Side-chain recognition between a minibinder and a RimI-like acetylase

The starting design was a 63-residue minibinder whose two helices and connecting loop lay against a largely helical face of its target, a ribosomal protein S18 acetylase RimI-like enzyme from Alphaproteobacteria. All structures and outcomes here were computed, and none was measured.

Target sequence: MTLKSATPIPALTHAASLGISLREMTARDMQFLAQVYRSTREEELALTPWNEDQKHAFISMQFRAQHEHYQAHYPDALWLIIQRSGEAIGRLYLERWQSEHRIIDIALLPAHRGAGIGGAILRDLTDEASAANKAVGIHVEKANPAMALYHRLGFVTVEDKGVYDLLRRSTDAKAIR

Starting binder: MKEEELEKFLEIIKKQLIRFYEFLMHIDPNDSSDEEIEKIFENLEEMLEFLEKMYEEYKKKLK

Predicted starting complex, target first:
């Protein structure tokens, strides 16, 4: 592709205070993104009797399927790398729609979870959407330990999708302390 | 032989795969197209074949 979407990368304020920045994904990031994906599946992999080559093969197939599907399904999305002090630590995929900003995926490597980074990024994203008079939507696994964070930020469940819930933060919602 | 434990692990992984591909088929704002669904099924079949192969190879080593 010669041109990416003309939409701007989100500006960070809360997250910037923690040394967080965003940049566009490039082909050079594929190995890193596979690592981020694997980190979200590590508990399941640990239950298998597989060696590392087998685990790698399994996860690589699954990551490729997700990546290709996201690219096909969301052709106008921003595919961003989350950085901390210039080092890649996660991914943020989002697409700005007419009435809603959709967070397609947000994930941090395990070493960078639990330090308020995800919440700071989410606050920046919800602030931007509110300023544009738009909601924010995201699918979240029901068992995701970050579910309480989404609720504190004003997201509510709007649809049961089986193992996932569709969460949405309306334009007039306020963070719950 | 600890075949029961292996089968429990495979059940967990199969459920995770089904969850994963089910989600991909039904992503908002539009459901996946017929072409996207066909590709998802192809990928799921490949993954299930991989799992069956790994199960049979491991089962042979237990015997």
């Amino acid at each position: 592709m010669t041109l990416k979407s003309a939409t701007p990368i989100p500006a960070l304020t809360h997250a910037a205070s923690l040394g967080i920045s965003l940049r566009e994904m490039t082909a050079r990031d594929m190995q890193f993104l596979a690592q981020v994906y694997r980190s979200t599946r590590e508990e399941e992999l640990a239950l298998t009797p597989w060696n590392e080559d087998q685990k790698h093969a399994f996860i690589s197939m699954q990551f490729r399927a997700q990546h290709e599907h996201y690219q096909a399904h969301y052709p106008d999305a921003l595919w961003l790398i989350i950085q901390r002090s210039g080092e890649a630590i996660g991914r943020l995929y989002l697409e700005r729609w007419q009435s809603e900003h959709r967070i397609i995926d947000i994930a941090l490597l395990p070493a960078h979870r639990g330090a308020g980074i995800g919440g700071a990024i989410l606050r920046d994203l919800t602030d931007e959407a509110s300023a544009a008079n738009k909601a924010v939507g995201i699918h979240v696994e029901k068992a995701n330990p970050a579910m309480a964070l989404y609720h504190r930020l004003g997201f509510v469940t709007v649809e049961d999708k089986g193992v996932y819930d569709l969460l949405r933060r309306s334009t007039d919602a306020k963070a719950i302390r | 032989m600890k075949e029961e434990e292996l089968e429990k692990f495979l059940e967990i992984i199969k459920k995770q795969l089904i969850r994963f591909y089910e989600f991909l088929m039904h992503i908002d704002p539009n459901d996946s197209s017929d072409e996207e669904i066909e590709k998802i099924f192809e990928n799921l079949e490949e993954m299930l074949e991989f799992l069956e192969k790994m199960y049979e190879e491991y089962k042979k080593k237990l015997k």

The binder's first helix ran from target P49, met by F9, to target H139 and Y164, met by F23. Its second helix laid M47 and F50 on a nonpolar patch around target F58 and M61, while E36, near the loop, reached target H69 and H73. This design was the first parent sequence, and a mutant replaced its parent only when predicted to be better.

The mutant K15F/E36Q/N43H was predicted to weaken the interaction greatly. In the parent, K15 had no steady contact, E36 hydrogen-bonded to target H73, and N43 rested on target A65. The mutant could not be placed reliably on the target, so no new contacts were available to explain the loss.

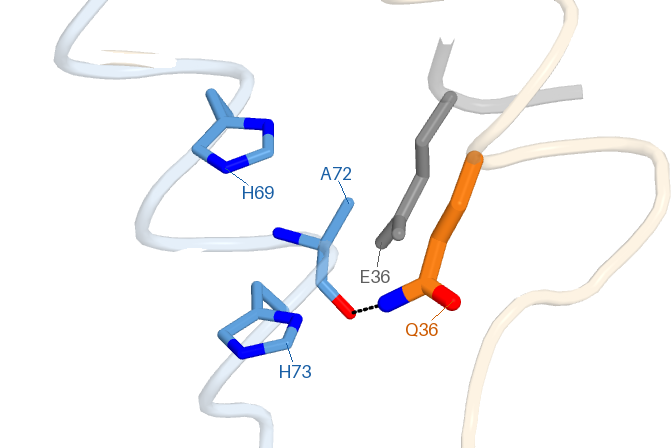
E36Q is shown with target H69, A72 and H73, with the old side chain gray, the new one orange and target residues blue. Throughout, dashed lines are the polar contacts of just the one model drawn; the text follows the consensus of the predictions, so the two can differ.

Computed against the parent sequence, I27V was flat for binding and was not kept. The shorter loop side chain traded target Y74 for H139, apparently an even exchange.

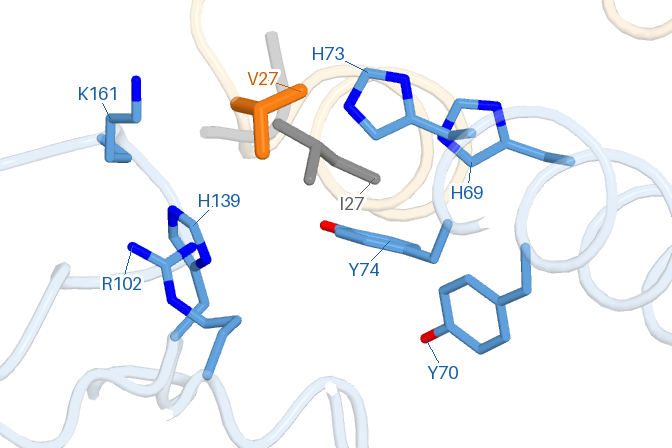
I27V is shown with target residues including Y74 and H139.

Between the parent and I13L/N43H, neither was the better predicted binder, and the parent stayed. H43 added a hydrogen bond to target E68, but position 13 left target F58 and only grazed target W50. Binder M47 also lost F58, so gains and losses may have cancelled.

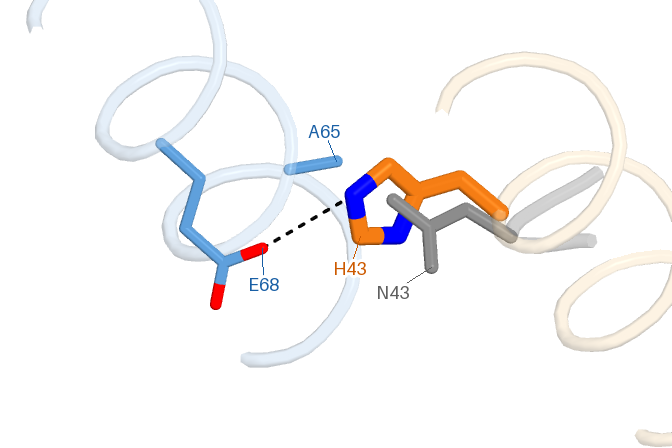
N43H is shown with target A65 and E68.

F50W/M54Q strengthened the predicted interaction and became the parent sequence. In the second helix, the larger tryptophan kept the phenylalanine's contacts with target W50, A57, F58 and M61 and extended to target Q54. Binder position 54 exchanged nonpolar packing for a hydrogen bond to that same glutamine. Broader coverage and a matched polar partner could each have helped.

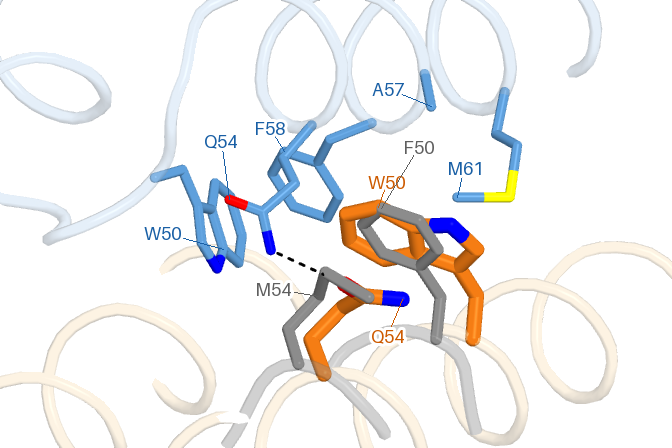
F50W/M54Q is shown with target W50, Q54, A57, F58 and M61.

For F20M/E36Q, the computed outcome was strongly negative, and the mutant was dropped. M20, in the first helix, still lay on target Q62 and A65, though with a flexible chain in place of a rigid ring. Q36 bonded to the backbone of target A72, while both it and binder I27 lost target H73. Either change could have been responsible.

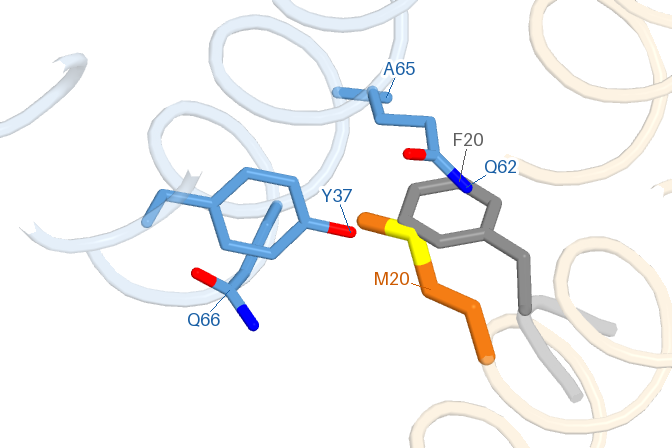
F20M is shown with target Y37, Q62, A65 and Q66.

Of the parent and D28V, the mutant was predicted to bind better, and it was carried forward. The loop aspartate had made a hydrogen bond to target Y74, a contact with target W97 and a salt bridge to target R102. Valine gave these up to rest on target H69, while binder F23, H26 and I27 gained target Y37, Y164 and Q66, respectively. Although the first helix lost some contacts elsewhere, this single change seems to have allowed a better seating, worth more than the salt bridge.

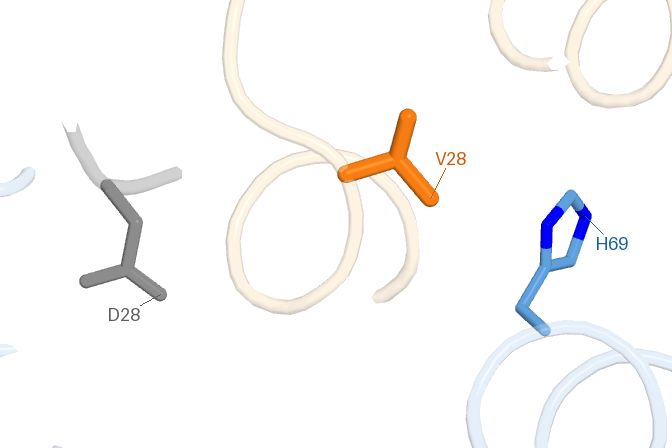
D28V is shown with target H69, the old binder laid onto the new pose.

M47L/W50V sharply weakened predicted binding and was discarded. Both parent residues had covered target F58 and M61, and the mutant had no dependable pose. Valine has far less surface than an aromatic ring and suits helices less well, so it plausibly left the patch underfilled, although leucine may have contributed.

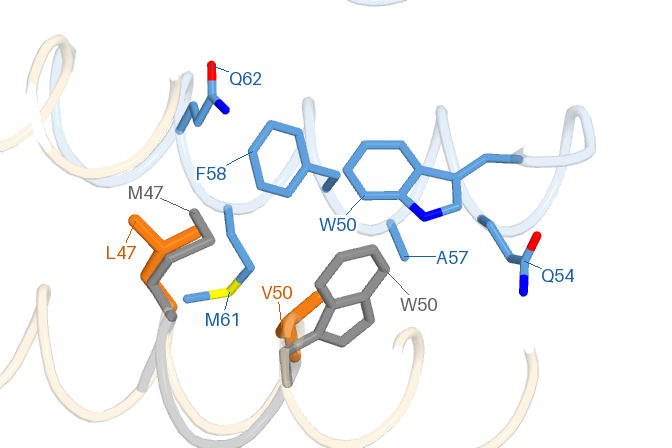
M47L/W50V is shown with target W50, Q54, A57, F58, M61 and Q62.

Set against the parent, F9H/K39L was computed to be far worse and was also dropped. H9 still met target P49, and L39 lay on target E68, whereas the lysine had only brushed target H69. A more polar ring on proline, or a nonpolar group beside a carboxylate, may have been costly, but the contacts did not settle the matter.

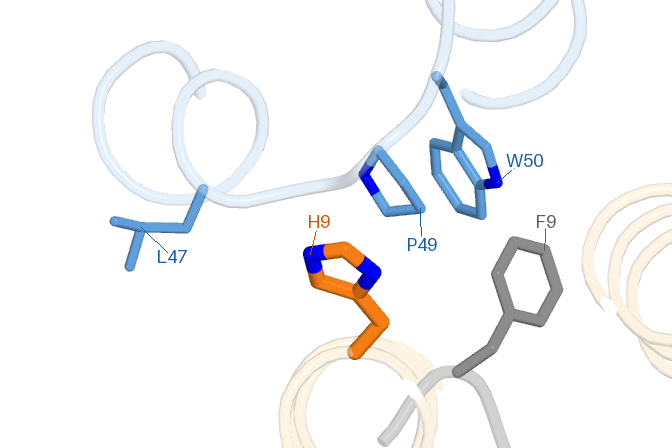
F9H is shown with target L47, P49 and W50.

Between the parent and K39A/Q54L/E57D, the predictions preferred the parent, which was retained. Positions 39 and 57 of the second helix had little contact before or after. L54 packed against target W50 and Q54 but could not hydrogen-bond, suggesting that a polar partner suited this edge of the patch.

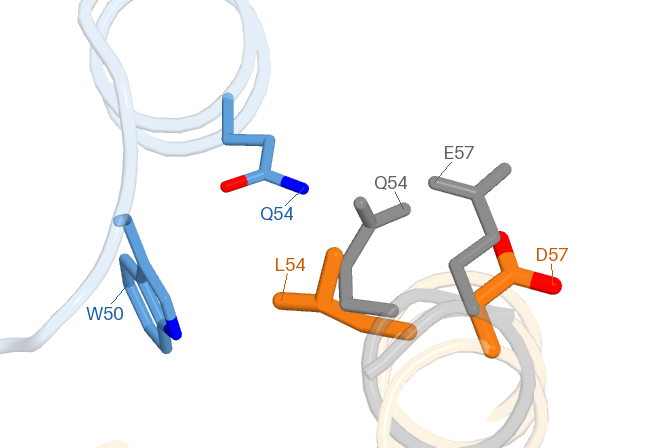
Q54L/E57D is shown with target W50 and Q54.

F9L/I27R/K39F was predicted to weaken the interaction severely and was set aside. L9 kept target P49 and added target W50, while F39 spread over target A65, E68 and H69. R27 gave up the isoleucine's packing on target Q66 and H69, bonding to target Y70 and forming a salt bridge with target D105. The cost of stripping water from a charge may have outweighed these gains, though the changes were not separated.

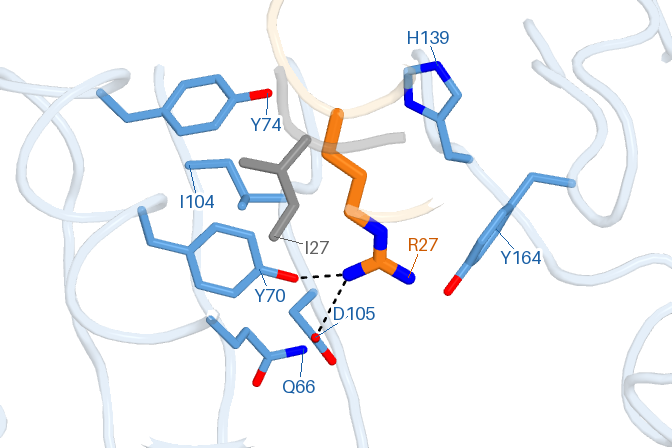
I27R is shown with target residues including Q66, Y70 and D105.

The computed outcome for E22D/I40D/N43H was positive, making it the parent sequence. Where E22 had simply touched target V163, the shorter D22 hydrogen-bonded to its backbone and met target G162 and Y164. I40 had scarcely reached target H69, but D40 bonded to both H69 and H73. Position 43 switched its hydrogen bond from target H69 to E68. The aspartates seemed well matched to these hydrogen-bond donors, but neither was tested alone.

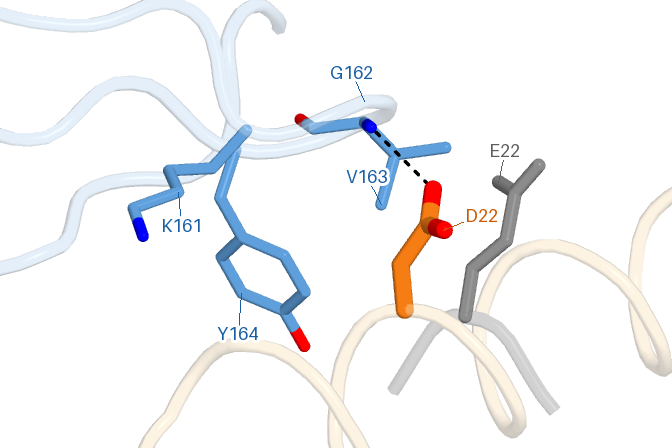
E22D is shown with target K161, G162, V163 and Y164.

Of the parent and R19A/D22N/F23P, the parent was by far the better predicted binder and remained. A19 lost the arginine's salt bridge to target E44 and hydrogen bond to target Q62, and N22 lost the bond to the target backbone. P23 kept only target Y164, giving up Q66, H69 and Y70. Proline, which lacks an amide hydrogen, may also have distorted the first helix.

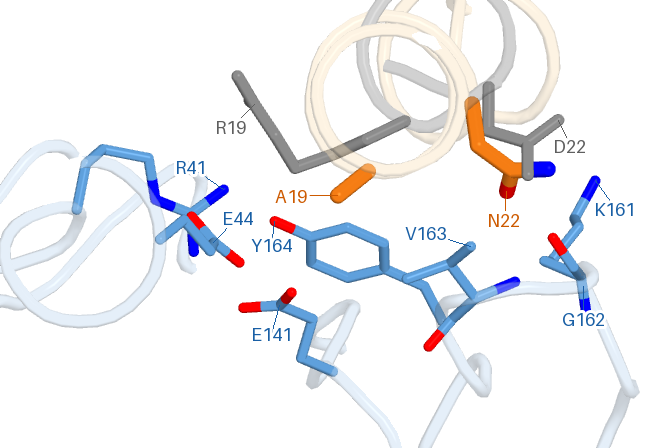
R19A/D22N is shown with target residues including R41, E44, V163 and Y164.

I13L/H26K/E36Q strengthened the predicted interaction and was adopted. L13 reached target W50, where isoleucine had by then no steady contact. Position 26 moved its backbone hydrogen bond from target H139 to K161, and Q36 left target H73 and bonded to the backbone of A72. E36Q had appeared in two much poorer mutants, so its effect probably depended on the accompanying changes, or was small beside theirs.

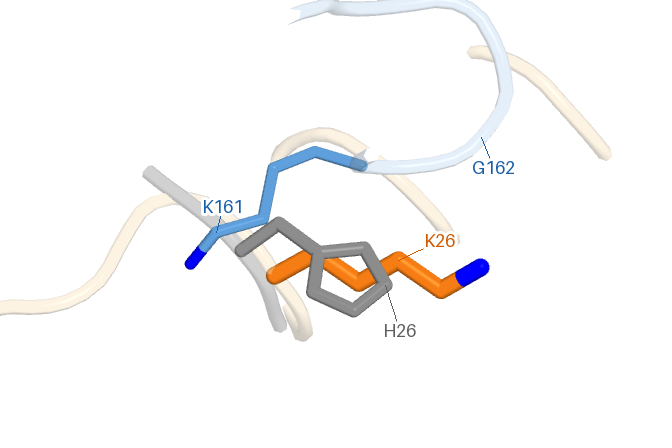
H26K is shown with target K161 and G162.

Computed against this parent, H43N/E45D was essentially neutral and was not kept. Asparagine reproduced the histidine's packing on target A65 and hydrogen bond to E68, so either side chain apparently served. Binder position 45 had no steady contact in either form.

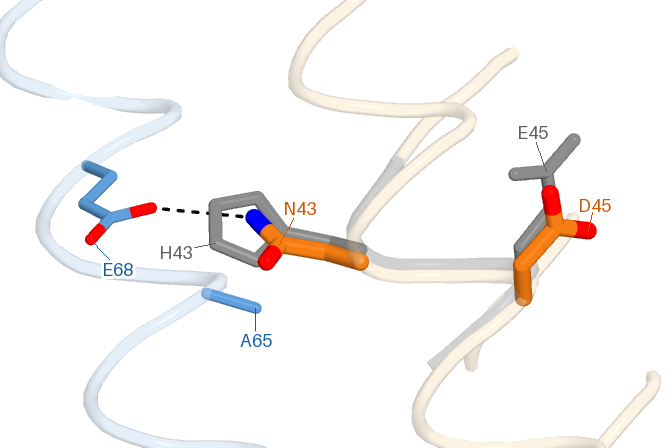
H43N/E45D is shown with target A65 and E68.

Neither the parent nor Q36M/W50F came out ahead in predicted binding, and the parent stood. M36 exchanged target A72 for packing on H73. F50 covered the same target residues as the tryptophan, suggesting that either aromatic ring sufficed and that the earlier gain from F50W/M54Q may have owed more to the glutamine.

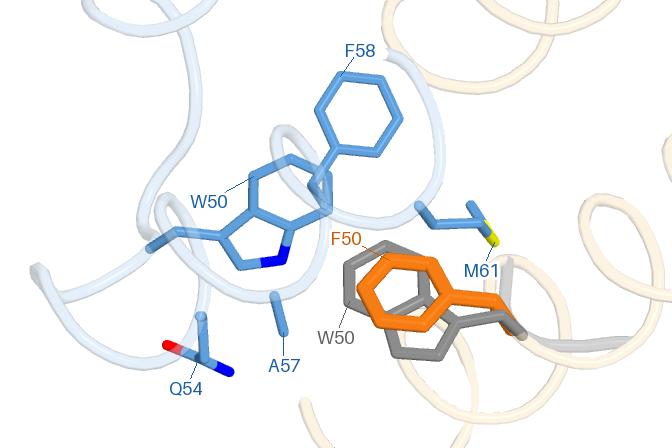
W50F is shown with target W50, Q54, A57, F58 and M61.

K15F/M47F strengthened the predicted interaction and was kept. F15 gave a previously idle first-helix position a nonpolar contact with target V163, and F47 placed a ring on target F58, M61 and Q62, where methionine had been. Binder R19 gained a salt bridge to target E141 while losing its bond to Q62. Greater nonpolar burial may explain the gain, although K15F had also been part of the very poor first mutant and could not be credited alone.

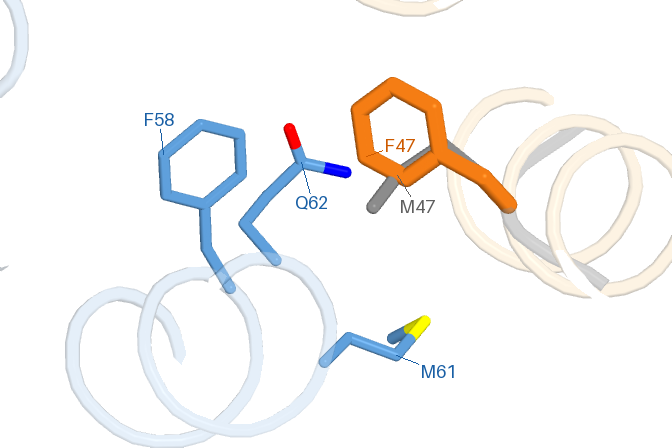
M47F is shown with target F58, M61 and Q62.

This last mutant was the best design overall, with a confidently modelled interface and far better predicted binding than the starting design.

Final binder: MKEEELEKFLEILKFQLIRFYDFLMKIVPNDSSDEQIEKDFEHLEEFLEWLEKQYEEYKKKLK

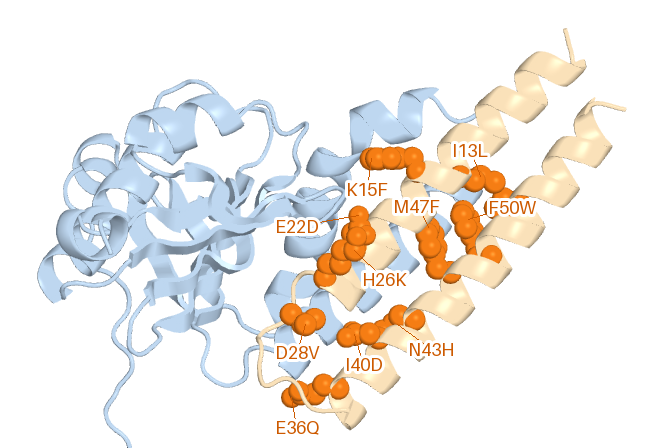
The whole final complex is shown with the target pale blue, the binder pale orange and side chains that differ from the start as orange spheres.

The predictions favored a large nonpolar core, with binder F47 and either tryptophan or phenylalanine at 50 covering target F58 and M61. In the first helix, they favored keeping F9 on target P49, F20 on target Q62 and A65, and F23 among target H69, Y70 and Y164, with L13 and F15 extending the nonpolar surface. In the loop, they favored aliphatic residues at 27 and 28. Around these, the preferred designs paired binder R19 with target E44 and E141, D22 with the backbone of target V163, D40 with target H69 and H73, histidine or asparagine at 43 with target E68, and Q54 with the target's own Q54.

The predictions disfavored aspartate at binder position 28, the only one of these preferences isolated by a single change. Less certainly, they argued against replacing the aromatic rings with smaller or more polar residues, placing proline in the first helix, putting arginine at 27, or using nonpolar residues at 39 and 54.